Researcher: The target is serine acetyltransferase from an unclassified Rhodococcus, possibly just one domain of it. The site is a patch of loops, and the binder is a helical miniprotein of 93 residues.

Target sequence: MRDVELMRAMRYMRLAILRQFYLKFVGIIAGISIPPGVFGPGLSIPHYGSVIVNDKVRAGRFCRIHSGVNIGENRGSAPVLGDGVYFGPGAVAYGDIVIGNRCVVGANSVVNTSFGNDAVIAGAPAKQIGSSGIMSAMPAWIIKEMSDLVE

Starting binder: SKREELRQDLKIRLATLKSGPFSKDQDQMEQLLSRLEEALNSDDDDELVDELASEFAEIAEEVGDERIEILGKQLAKKAKEAKKVRKEIREEQ

Modelled complex:
Amino acid sequence: MRDVELMRAMRYMRLAILRQFYLKFVGIIAGISIPPGVFGPGLSIPHYGSVIVNDKVRAGRFCRIHSGVNIGENRGSAPVLGDGVYFGPGAVAYGDIVIGNRCVVGANSVVNTSFGNDAVIAGAPAKQIGSSGIMSAMPAWIIKEMSDLVE
Amino acid sequence: SKREELRQDLKIRLATLKSGPFSKDQDQMEQLLSRLEEALNSDDDDELVDELASEFAEIAEEVGDERIEILGKQLAKKAKEAKKVRKEIREEQ
Repeated sequence: MRDVELMRAMRYMRLAILRQFYLKFVGIIAGISIPPGVFGPGLSIPHYGSVIVNDKVRAGRFCRIHSGVNIGENRGSAPVLGDGVYFGPGAVAYGDIVIGNRCVVGANSVVNTSFGNDAVIAGAPAKQIGSSGIMSAMPAWIIKEMSDLVE
Repeated sequence: SKREELRQDLKIRLATLKSGPFSKDQDQMEQLLSRLEEALNSDDDDELVDELASEFAEIAEEVGDERIEILGKQLAKKAKEAKKVRKEIREEQ
């Protein structure tokens, strides 16, 4: 009698744990908020996780956006991104700025100023720390494919 | 200074535009961006920068690419602001 009640309680607890994982998975998927028309062709989101992009953002082709990224509006203006822009995990960009073609935004960076093409950008507030662009952050076959299409 | 920051911001935005195709009116838009770049490399051509940026923005509205349209509007706004700042400096001298 107690063994049956214990086994039933353990089954309910196991089902509750599985439900918790399911709800967490759905919440992770639902955390991706990228309006249509923001990004051009070839957008890559390699991992599930919170990605929030304001509907005024406009971005080019072949961008890569990791989890935890937030690209937001400030005072009615949102960032414009070039082609092949890489956002590392947890990076934030906002306001009336441009991030140029082939830029890399490092993990957990906060970008509130504009950066030209091929910048490697890091920090909070972000500064340019290099000029190698996506060569530092993307696989070589992707860089080659992008170079052949853009050139 | 504020004017110099605006002109540097314009150069960054222009560089992003020059690397991309426009699909419509390609030659005209490329010529305008080239002239705008030359004007930005001159320290005294704020009026010309404003005129070229405004012309680019008008054409950019008809390209059918919202990113180019937005960048064109931003160029025109920044160029006009730079001209206004230059005028204010002259009036204070």

How do they meet?

Modeller: The binder's first helix lies by the target's Asp96, Val98, Ser114 and Asn117, and its fourth by Arg58, Val80, Asp83 and Asp96. All structures and effects on binding here are presumably sensible guesses from a prediction model, with nothing measured.

Researcher: What about alanine in place of the binder's Ile12 and lysine in place of Arg13?

Modeller: That is expected to hurt, so the starting binder remains the working design. Ile12 rests against the target's Ser114, while Arg13 touches Val98 and holds Asp96 by a salt bridge and a backbone hydrogen bond. Shorter side chains may reach less well, but the variant has no reliable pose to check.

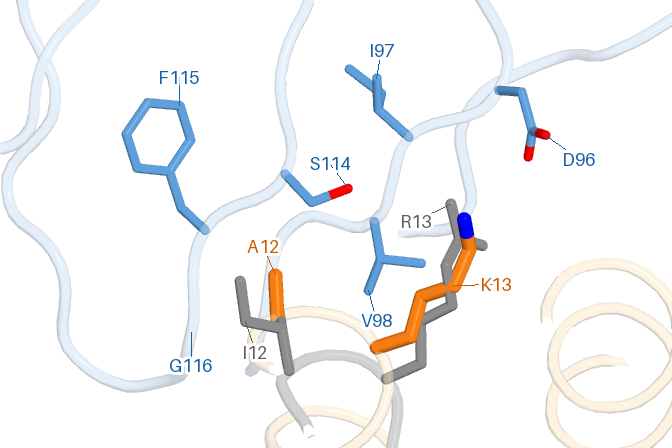
Alanine at 12 and lysine at 13 near the target's Asp96, Val98 and Ser114, with old side chains gray, new ones orange and target residues blue. Dashes in these pictures mark polar contacts in a single prediction; the description keeps to bonds found in a majority of the models.

Researcher: Phenylalanine in place of Glu66, with valine in place of Ile70?

Modeller: Little change is expected, and neither is kept. Both original residues touch the target's Arg58, Glu66 through a salt bridge. The new pose is uncertain, so contacts cannot explain the tolerance.

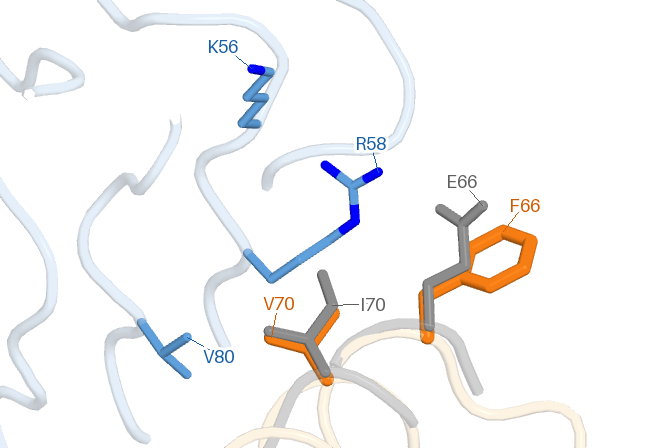
Phenylalanine at 66 and valine at 70 near the target's Arg58 and Val80.

Researcher: Tyrosine in place of Ala15 and glutamate in place of Leu71?

Modeller: This pair is expected to hurt and is dropped. Ala15's backbone hydrogen-bonds to the target's Asn117, and Leu71 leans on Val80. No dependable pose emerges, though a bulky ring or a charge against valine could be responsible.

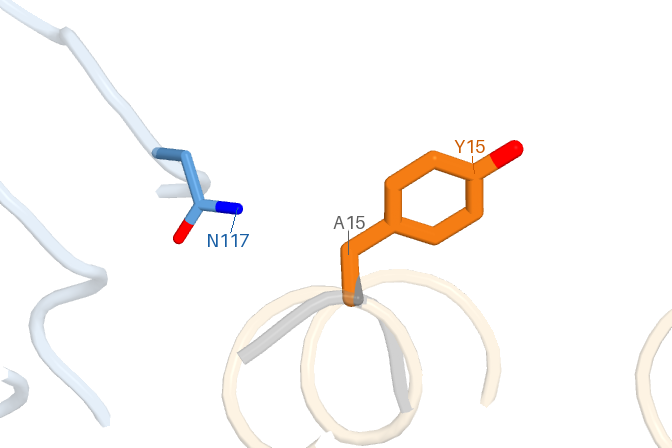
Tyrosine at 15 by the target's Asn117, overlaid on the earlier pose.

Researcher: Arginine in place of both Gln74 and Lys78?

Modeller: That is expected to help, and it becomes the working design. Gln74 only grazes the target, whereas Arg74 forms a salt bridge with Asp96 and hydrogen-bonds to Ala78's backbone. The binder's Arg78 keeps lysine's bridge to Asp96 and adds a bond to its backbone. Arginine's broad charged tip can serve both carboxylate and carbonyl, which probably outweighs the loss of binder Thr16's hydrogen bond to Asn101.

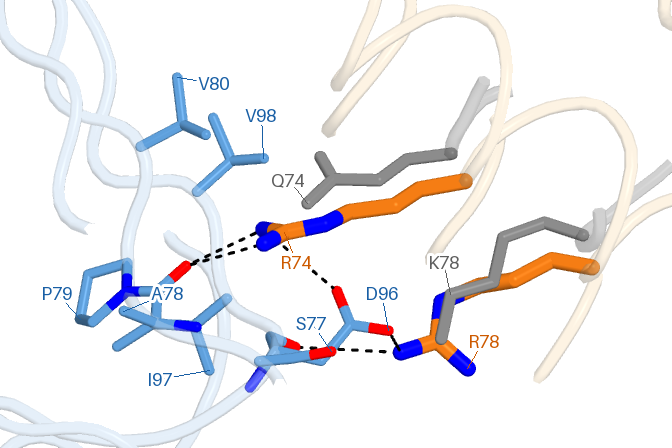
Arginines at 74 and 78 near the target's Ala78 and Asp96.

Researcher: Proline in place of Ala15, plus alanine in place of Arg67?

Modeller: The variant is expected to hurt badly and is set aside. Arg67 lies along the target's Arg58 to Gly60 and Val80, bonds to Leu81's backbone and pairs with Asp83. Alanine cannot span that, and proline may distort the first helix. Without a trustworthy pose, either is suspect.

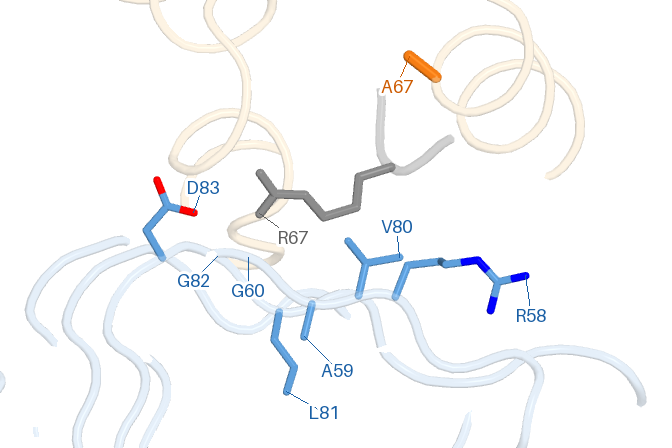
Alanine at 67 near the target's Val80 and Asp83, overlaid on the earlier pose.

Researcher: Glutamate in place of Arg13 and histidine in place of Arg67?

Modeller: These are expected to hurt severely, so the working design stands. The pose is unresolved, but glutamate would plausibly repel the target's Asp96, and histidine, short and mostly neutral, is a poor partner for Asp83.

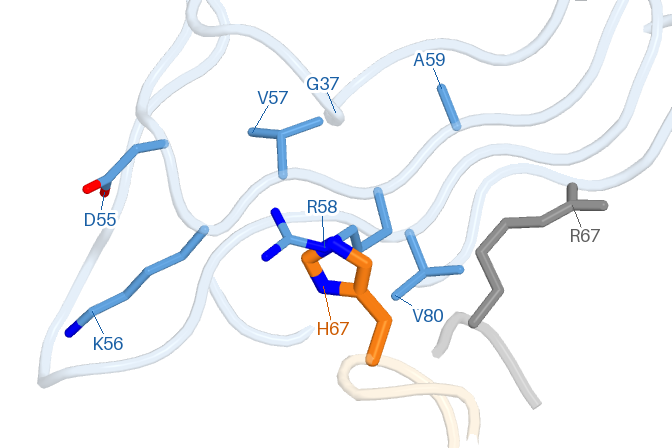
Histidine at 67 near the target's Arg58 and Val80, overlaid on the earlier pose.

Researcher: Tyrosine in place of Arg13 and glutamine in place of Arg67?

Modeller: This is also expected to hurt greatly and is discarded, with no firm pose. Both can hydrogen-bond, but neither can replace the salt bridges to the target's aspartates, suggesting that charge matters at one or both positions.

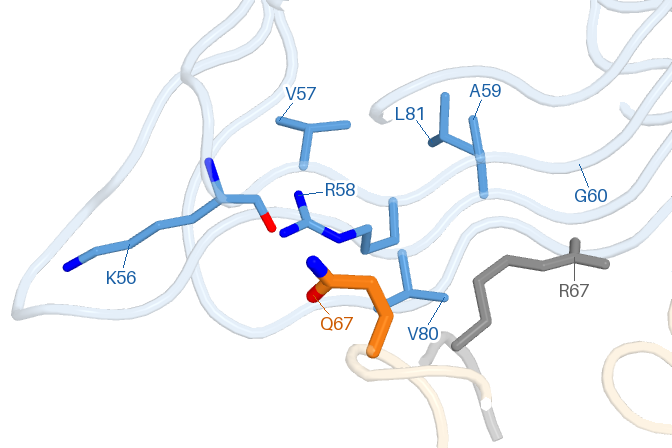
Glutamine at 67 near the target's Val80 and Leu81, overlaid on the earlier pose.

Researcher: Glycine in place of Ala15, with valine in place of Thr16?

Modeller: Together they are expected to help a great deal, and both enter the working design. Valine keeps threonine's contacts with the target's Val98 and Gly100 and adds Gly116; a methyl replacing a hydroxyl likely suits this nonpolar spot. Gly15 gives up the hydrogen bond to Asn117. Elsewhere, the binder's Phe22 gains Gly82, while Arg67 leaves Gly60 and Ile70 leaves Arg58. Neither edit can take sole credit.

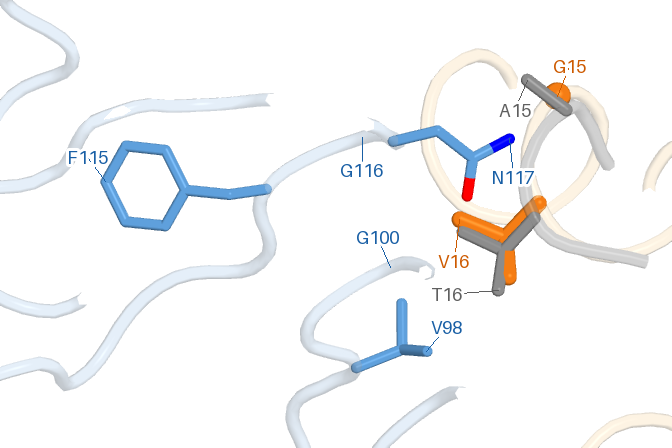
Glycine at 15 and valine at 16 near the target's Val98, Gly116 and Asn117.

Researcher: Glutamate in place of Leu71 and valine in place of Arg74?

Modeller: They are expected to hurt heavily and are not adopted. Leu71 now covers the target's Val80 and Val98, where a charge would be costly to bury, and valine cannot make Arg74's bonds to Ala78 and Asp96. That is inference, as the pose is unreliable.

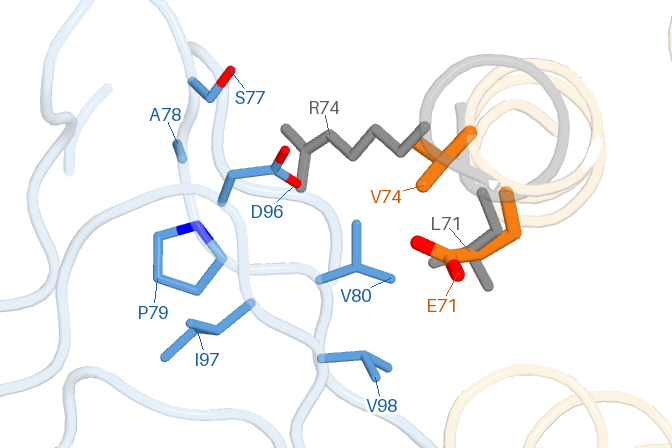
Glutamate at 71 and valine at 74 near the target's Val80, Asp96 and Val98.

Researcher: Glutamate in place of Arg67, alanine in place of Arg74?

Modeller: Again the edits are expected to hurt badly, and the working design holds. No convincing pose appears. Presumably the bridges to the target's Asp83 and Asp96 both go, with glutamate perhaps repelling Asp83.

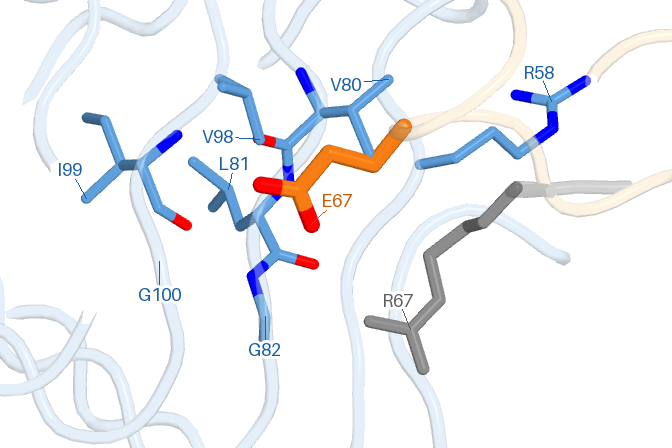
Glutamate at 67 near the target's Arg58 and Val80, overlaid on the earlier pose.

Researcher: Lysine in place of Arg13 and glutamine in place of Glu66?

Modeller: Though conservative, this is expected to hurt greatly and is dropped. Lysine keeps the bridge to the target's Asp96, but both it and the binder's Arg78 lack the former bonds to that residue's backbone. Gln66 trades a salt bridge with Arg58 for a hydrogen bond, and Ile70 regains contact there. Since an earlier variant tolerates losing Glu66, lysine seems the likelier cause.

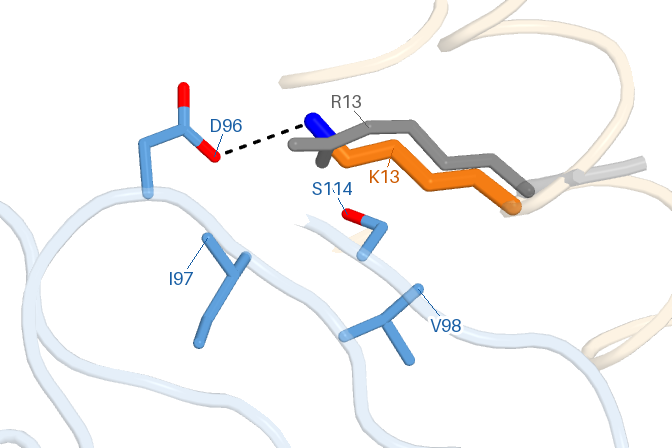
Lysine at 13 near the target's Asp96 and Val98.

Researcher: Valine in place of Leu14 and arginine in place of Lys77?

Modeller: This variant is expected to help and takes over as the working design. Neither old residue contacts the target steadily, nor does Val14, but Arg77 forms a salt bridge with Asp96. Its longer reach is a plausible reason, although valine may contribute indirectly.

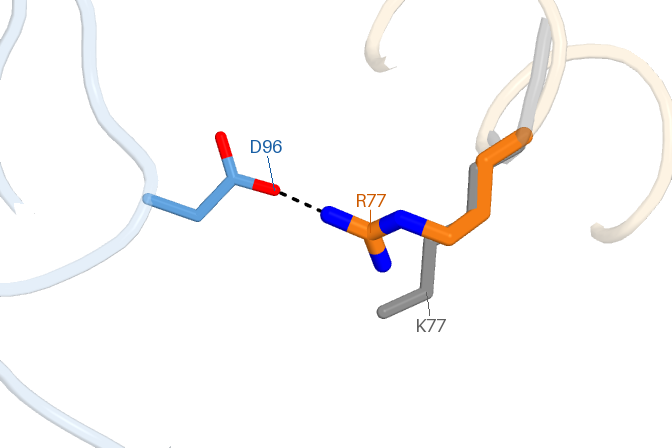
Arginine at 77 beside the target's Asp96.

Researcher: Glutamine in place of Val63, alanine in place of Glu91?

Modeller: No real difference is expected, so neither stays. Both positions lack steady target contact before and after, though the binder's Pro21 slips off Asp83 and Asn101.

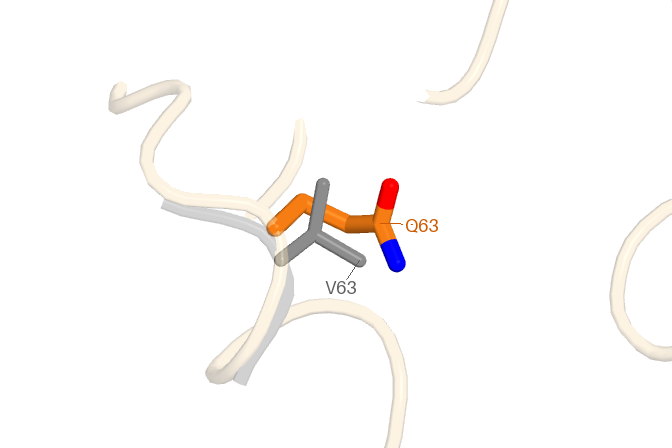
Glutamine at 63, with no target residue close enough to draw.

Researcher: Asparagine in place of Ile12, with glutamine in place of Glu66?

Modeller: That is expected to hurt and is left out. Ile12 sits against the target's Ser114 and Phe115, whereas polar asparagine makes no steady contact. Gln66 retains just a hydrogen bond to Arg58. The binder's Gly20 gains a bond to Asn117, but Asp9 loses Ser114, Arg13 loses Asp96's backbone and Val16 loses Gly100, suggesting a looser first helix.

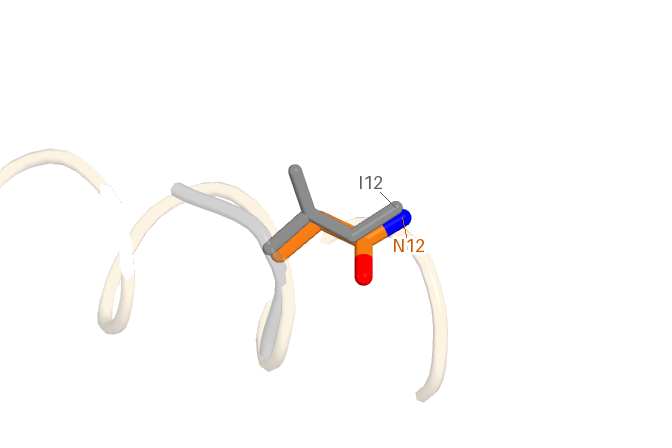
Asparagine at 12, with the old binder overlaid on the new pose and no target residue close enough to draw.

Researcher: Glutamate in place of Asp27 and glutamine in place of Asp45?

Modeller: The expected effect is negligible, and the working design is unchanged. Neither position engages the target in either form.

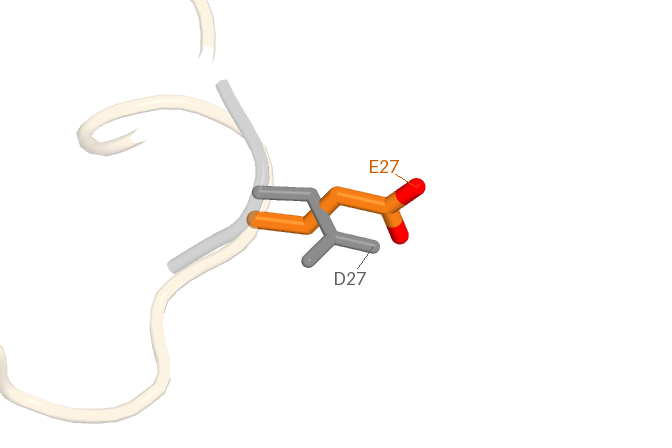
Glutamate at 27, with no target residue within drawing range.

Researcher: Methionine in place of Gly20, alanine in place of Asp50?

Modeller: These are expected to be roughly neutral and are not retained. Gly20 only brushes the target's Asn101, and methionine finds no lasting contact. Position 50 has none either way. The binder's Pro21 again loses its contacts, apparently at little cost.

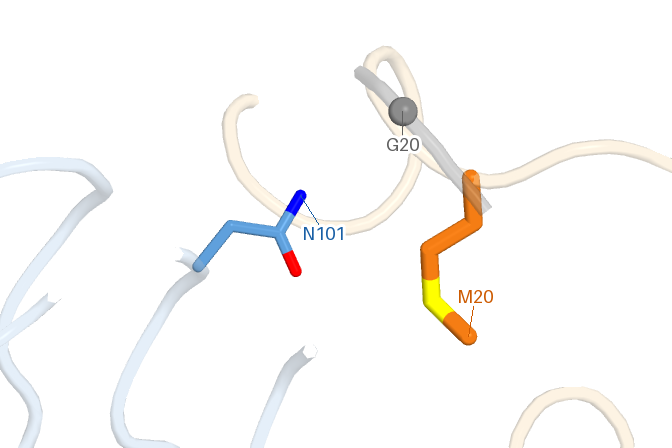
Methionine at 20 near the target's Asn101.

Researcher: Arginine in place of Lys11 and isoleucine in place of Leu71?

Modeller: Predicted binding stays about level, so these are not carried forward. Position 11 remains without steady contact. Isoleucine, similarly hydrophobic, covers the target's Val80 and Val98 as leucine does, and the binder's Ile70 picks up Val80.

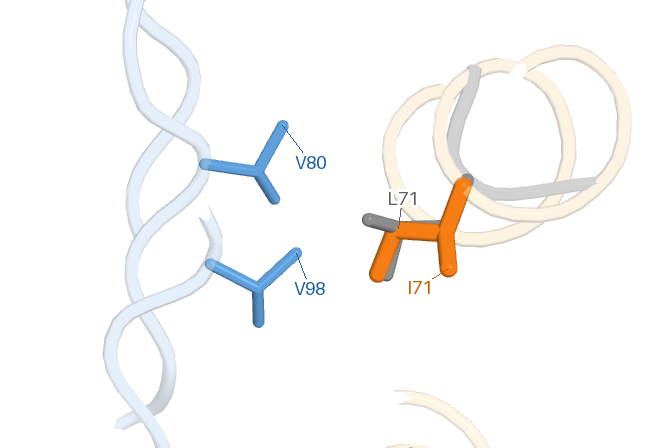
Isoleucine at 71 against the target's Val80 and Val98.

Researcher: Which design is best overall?

Modeller: The one carrying Val14, Gly15, Val16, Arg74, Arg77 and Arg78. It is expected to bind far better than the start, with a confidently predicted interface.

Final binder: SKREELRQDLKIRVGVLKSGPFSKDQDQMEQLLSRLEEALNSDDDDELVDELASEFAEIAEEVGDERIEILGKRLARRAKEAKKVRKEIREEQ

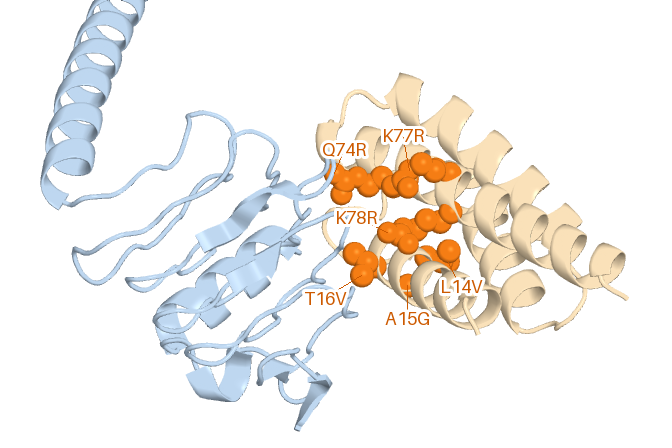
The final complex, target pale blue and binder pale orange, with side chains that differ from the start as orange spheres.

Researcher: What does this target want from a binder?

Modeller: The predictions favor arginines at binder positions 13, 74, 77 and 78 around the target's Asp96, and at 67 facing Asp83. Most of these also bond to the target's backbone. They favor hydrophobic side chains too: isoleucine at 12 against Ser114 and Phe115, valine at 16 on Val98 alongside glycine at 15, and leucine or isoleucine at 71 over Val80 and Val98. The case for Glu66 is less clear.

They disfavor replacing Arg13, even with lysine, or Arg67 or Arg74, as well as glutamate at 71, small or polar residues at 12, and tyrosine or proline at 15. Since every edit comes paired, these single-position preferences remain inferences.